# Editing a nanobody against a SnoaL-like domain-containing protein

Target, a SnoaL-like domain-containing protein from Actinomycetes: MTSEIPATVTEFITAVNRHDETAVLDAFTDDGFVDDWGRIFPDRASIKAWSDVEFIGANGTMTVTSTAVDENTVTVIADWRSSHANGLSSFVFDVAGDKIASMTIREG

Starting nanobody, numbered sequentially along its chain: QLQLVESGGGLVQAGGSMRLSCAASRNIADFRIGWHRQAPGKQRELVAKIRYTYARYADSVKGRFTISRDNTKNTVYLQMNSLKVEDTAVYYCAAFDVDILEKYWGQGTQVTVSS

All structures and outcomes here are computed predictions, not laboratory measurements.

## 1. L101F

L101F, in the binder's CDR3 loop, scores below the starting design, which remains the running best. The edit trades a branched hydrophobic side chain for a larger aromatic one. Neither design is placed reliably on the target, so contacts cannot explain the drop.

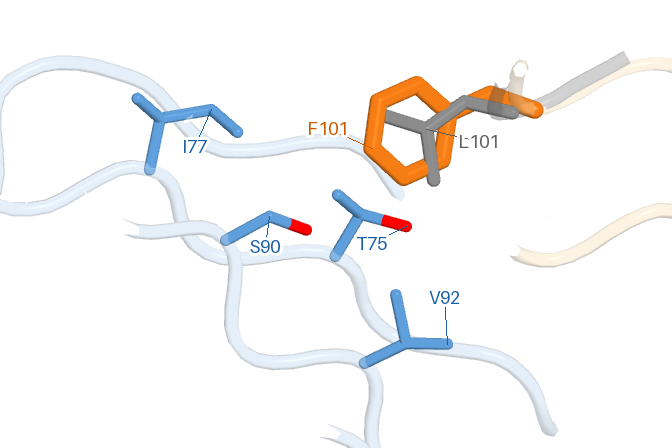
L101F with the old side chain in gray, the new one in orange, and target Thr75, Ile77, Ser90 and Val92 in blue. Here and below, any dashes link polar atoms that lie close in one sampled model; the text goes by what most predictions agree on, which may be fewer bonds.

## 2. D99W

With D99W, also in CDR3, the variant scores below the running best. A bulky indole replaces a negative charge, and the binder's placement stays uncertain.

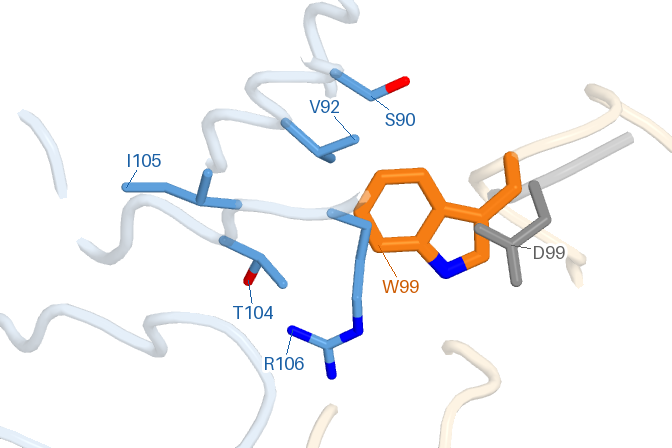
D99W near target Ser90, Val92, Thr104 and Arg106, with the old binder laid onto the new pose.

## 3. L101Y

L101Y scores below the running best. Both aromatic replacements lose to leucine, suggesting that a large ring suits this position poorly, though no dependable structure shows why.

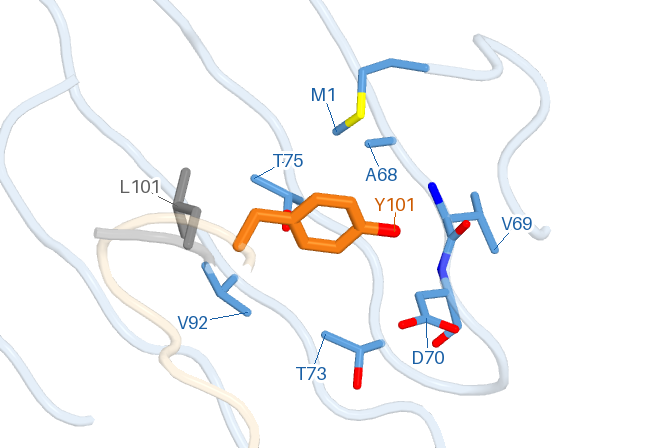
L101Y near target Asp70, Thr73, Thr75 and Val92.

## 4. Y52N

In CDR2, Y52N gives a variant that scores below the running best. A small amide replaces the aromatic ring, and the interface remains undefined.

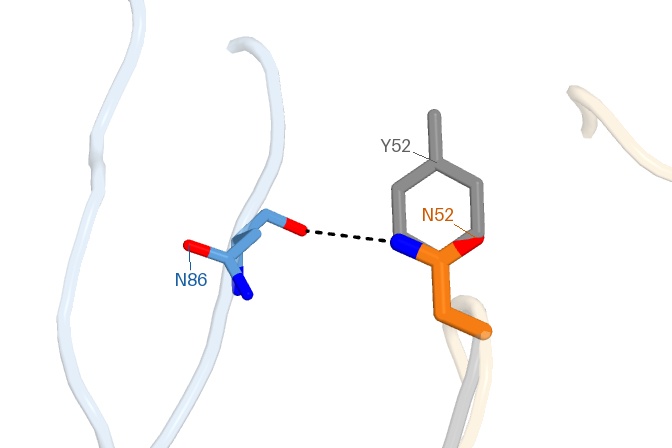
Y52N near target Asn86, with the old binder laid onto the new pose.

## 5. Y52G

The Y52G variant scores below the running best. Glycine removes the side chain and loosens the backbone, but there are no trustworthy contacts to show which matters.

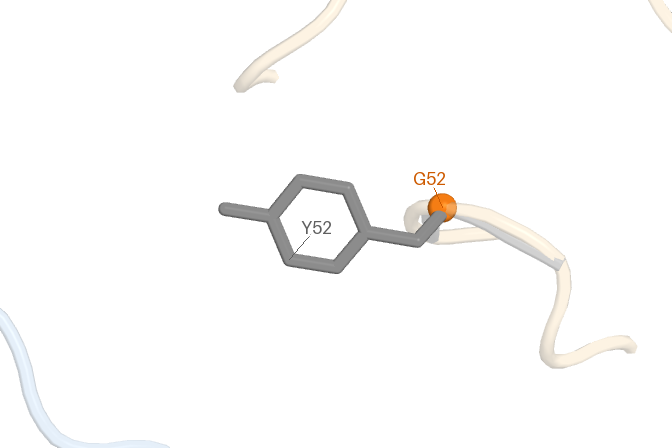
Y52G with the old binder laid onto the new pose and no target residue close enough to draw.

## 6. V98K

V98K scores below the running best. It puts a long, positive side chain at a small hydrophobic position in CDR3, and the docking stays unsettled.

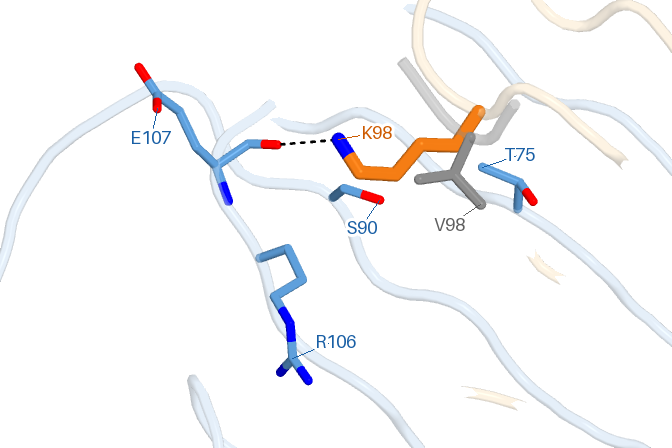
V98K near target Thr75, Ser90, Arg106 and Glu107, with the old binder laid onto the new pose.

## 7. Y52Q

With Y52Q, the design scores below the running best, again without a clear placement. Asparagine, glycine and glutamine all lose to the binder's Tyr52, which suggests that its ring is useful.

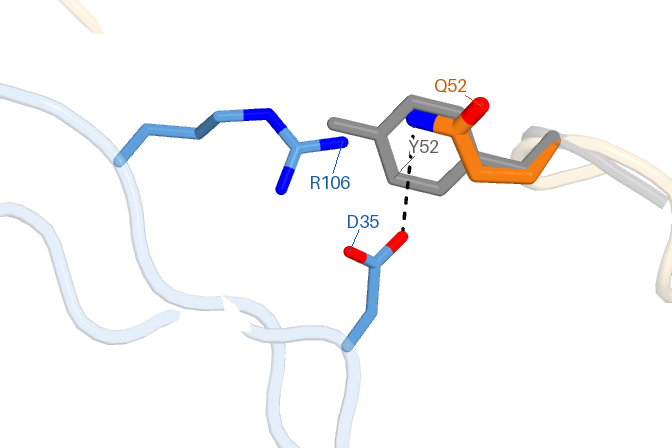
Y52Q near target Asp35 and Arg106, with the old binder laid onto the new pose.

## 8. V98E

The V98E variant scores below the running best. Its contacts are uncertain, but losses with either charge suggest that binder position 98 prefers a nonpolar side chain.

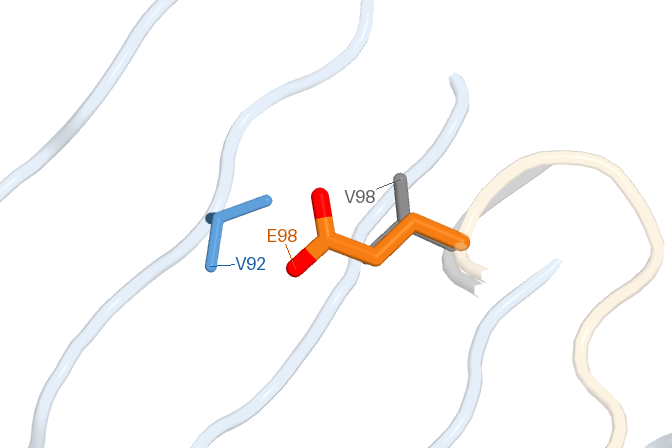
V98E near target Val92, with the old binder laid onto the new pose.

## 9. R32N+K49N

Together, R32N+K49N score below the running best. They remove positive charges from CDR1 and CDR2, respectively. No dependable interface emerges, and the effects of the two edits cannot be separated.

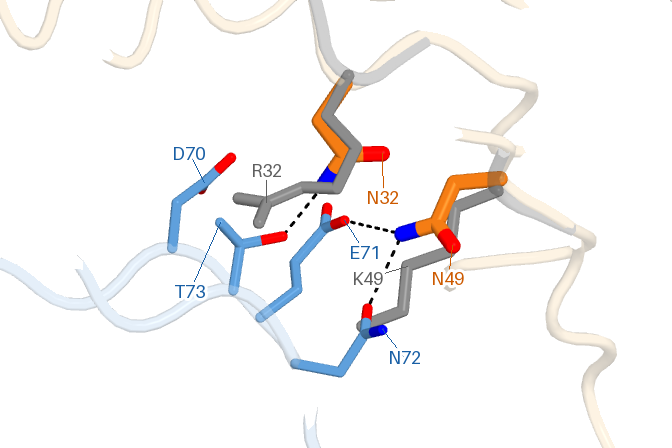
R32N+K49N near target Asp70, Glu71, Asn72 and Thr73, with the old binder laid onto the new pose.

## 10. R56N

R56N, in CDR2, scores below the running best. Asparagine lacks arginine's reach and charge, but the placement is too doubtful to identify a lost contact.

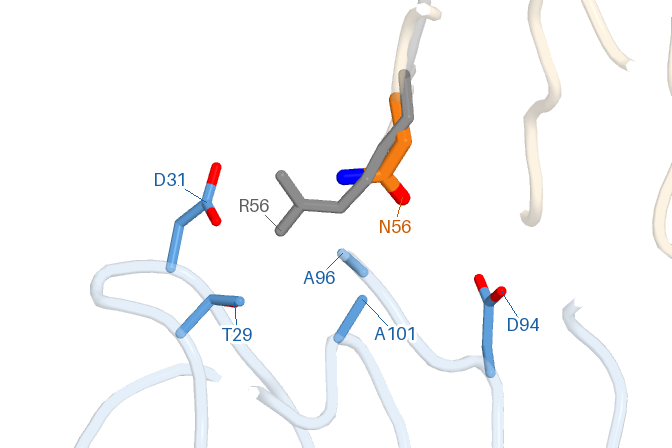
R56N near target Asp31, Asp94 and Ala96.

## 11. Y54H

Y54H scores about level with the running best and is not kept. This CDR2 position may tolerate a smaller aromatic ring, although the docking remains uncertain. The running best is still the starting design.

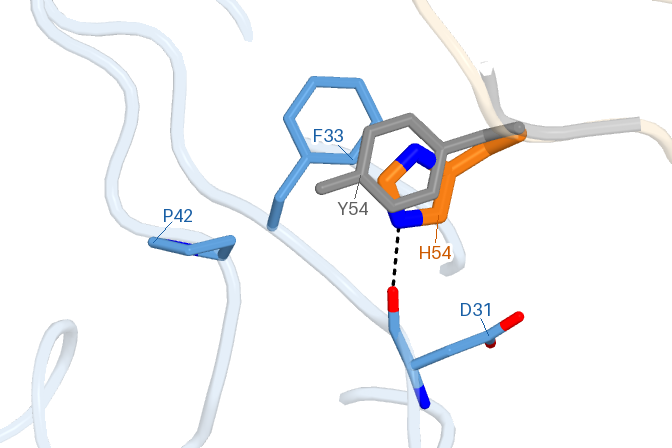
Y54H near target Asp31, Phe33 and Pro42.

## 12. K49Q

K49Q scores far above the running best and is carried forward. The binder now has a well-defined predicted placement, in which its Gln49 hydrogen-bonds to Asp94 on a target strand.

Removing a lysine near an aspartate is a surprising way to improve. One possible reason is that the binder's Arg32 reaches the same patch, at target Thr73, and two positive side chains crowd it.

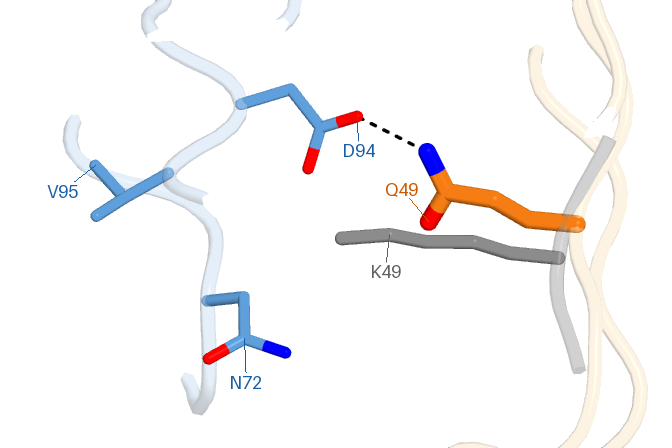
K49Q near target Asn72, Asp94 and Val95.

## 13. R32W+Y54I

The R32W+Y54I variant scores far below the running best and is dropped. Beforehand, the binder's Arg32 hydrogen-bonds to target Thr73, and its Tyr54 rests against the hydrophobic target residues Phe33, Ile40 and Pro42. Afterward, the binder has no reliable placement. Losing the charge, adding tryptophan's bulk or losing the flat tyrosine ring could each be responsible.

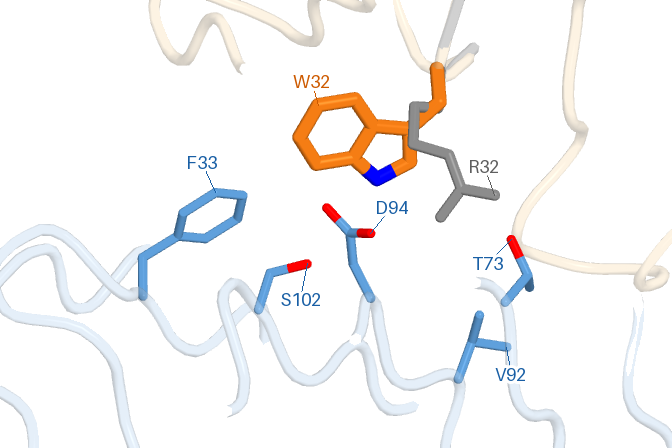
R32W near target Thr73, Val92 and Asp94, with the variant laid onto the earlier design's pose.

## 14. R51Q

R51Q, in CDR2, scores above the running best and joins K49Q. The binder's Arg51 forms a salt bridge with target Asp35 but also lies close to the positive target Arg106. Gln51 gives up the salt bridge while keeping the contact with target Phe33 and the hydrogen bond to Thr104. Relief from repulsion plausibly outweighs the lost attraction.

Elsewhere, binder Arg32 now touches target Asp94, binder Gln49 gains a hydrogen bond to target Asn72, and binder Tyr52 settles against target Asp35.

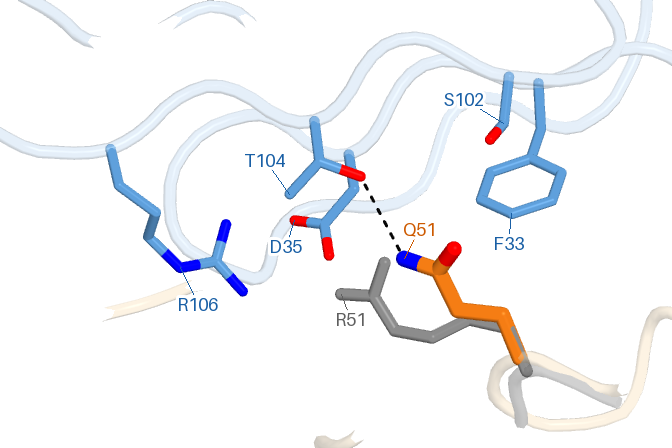
R51Q near target Phe33, Asp35, Thr104 and Arg106.

## 15. R32M

With R32M, the variant scores far below the running best, which stays unchanged. The binder's Arg32 hydrogen-bonds to target Thr73 and lies against Asp94, whereas with methionine the whole placement becomes uncertain. Since binder position 49 is already neutral, this acidic spot may be left short of positive charge.

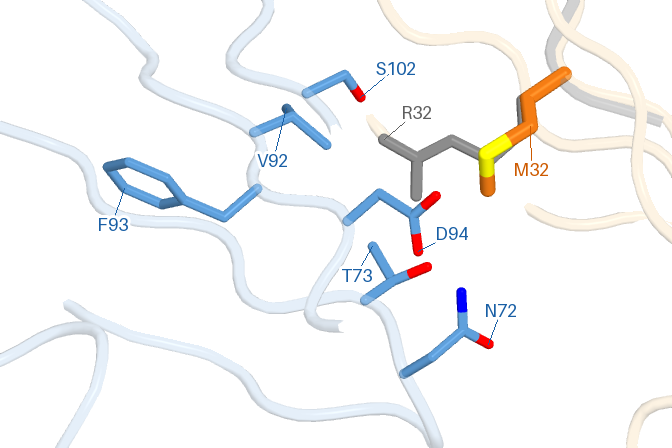
R32M near target Thr73, Val92 and Asp94, with the variant laid onto the earlier design's pose.

## 16. R32M+Q49K

R32M+Q49K scores above the running best and replaces it. The binder's Met32 keeps arginine's contact with target Asp94 but loses the hydrogen bond to Thr73. Where binder Gln49 hydrogen-bonds to target Asn72 and Asp94, the restored Lys49 hydrogen-bonds to Thr73 and lies against Asp94, forming a salt bridge. Binder Gln51 also gains a hydrogen bond to target Ser102, and binder Tyr52 meets target Phe33.

This variant differs from variant 15 only at position 49, so lysine accounts for the recovery, apparently by taking over arginine's role. The results fit a preference for exactly one positive charge across binder positions 32 and 49, although Arg32 with Lys49 is untested alongside Gln51.

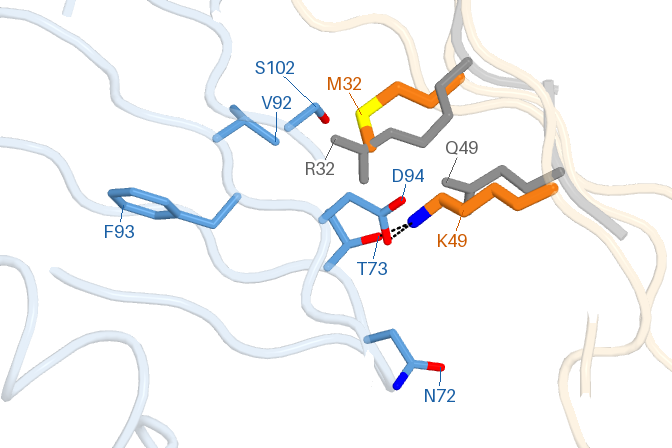
R32M+Q49K near target Asn72, Thr73, Val92 and Asp94.

## The overall best design

Variant 16 is the overall best and scores far above the start, with a confidently predicted interface. Because position 49 returns to lysine, its net edits are R32M+R51Q.

Final sequence: QLQLVESGGGLVQAGGSMRLSCAASRNIADFMIGWHRQAPGKQRELVAKIQYTYARYADSVKGRFTISRDNTKNTVYLQMNSLKVEDTAVYYCAAFDVDILEKYWGQGTQVTVSS

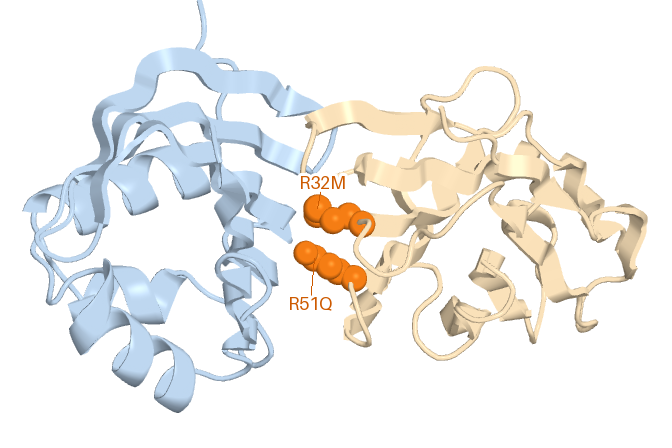
The final complex, with the target pale blue, the binder pale orange and the side chains changed by R32M+R51Q as orange spheres.

## What this target wants from a binder

The predictions favor a binder that covers the target's strands and matches their charges. Target Asp94 takes salt bridges from binder Lys49 and Arg56, with neutral Met32 alongside. At binder position 51, the preference is for a neutral amide that hydrogen-bonds to target Ser102 and Thr104 without repelling Arg106.

Aromatic rings suit binder positions 52 and 54, which cover target Phe33 and Ile40. In CDR3, modest nonpolar side chains are favored: Val98 lies against target Thr104 and Arg106, and Leu101 against Thr75 and Ser90. Binder Asp99 pairs with target Arg106. These final contacts may explain the early losses, though only in hindsight.

Other binder residues make contacts but are untested. Phe96 covers target Thr73 and Val92, Lys103 pairs with target Asp70, and framework His36 and Arg44 engage target Glu71.

In the binder, the predictions favor avoiding aromatics at 101, charges at 98, tryptophan at 99, asparagine at 56 and loss of the ring at 52. They also favor choosing positions 32 and 49 together, with one positive side chain between them.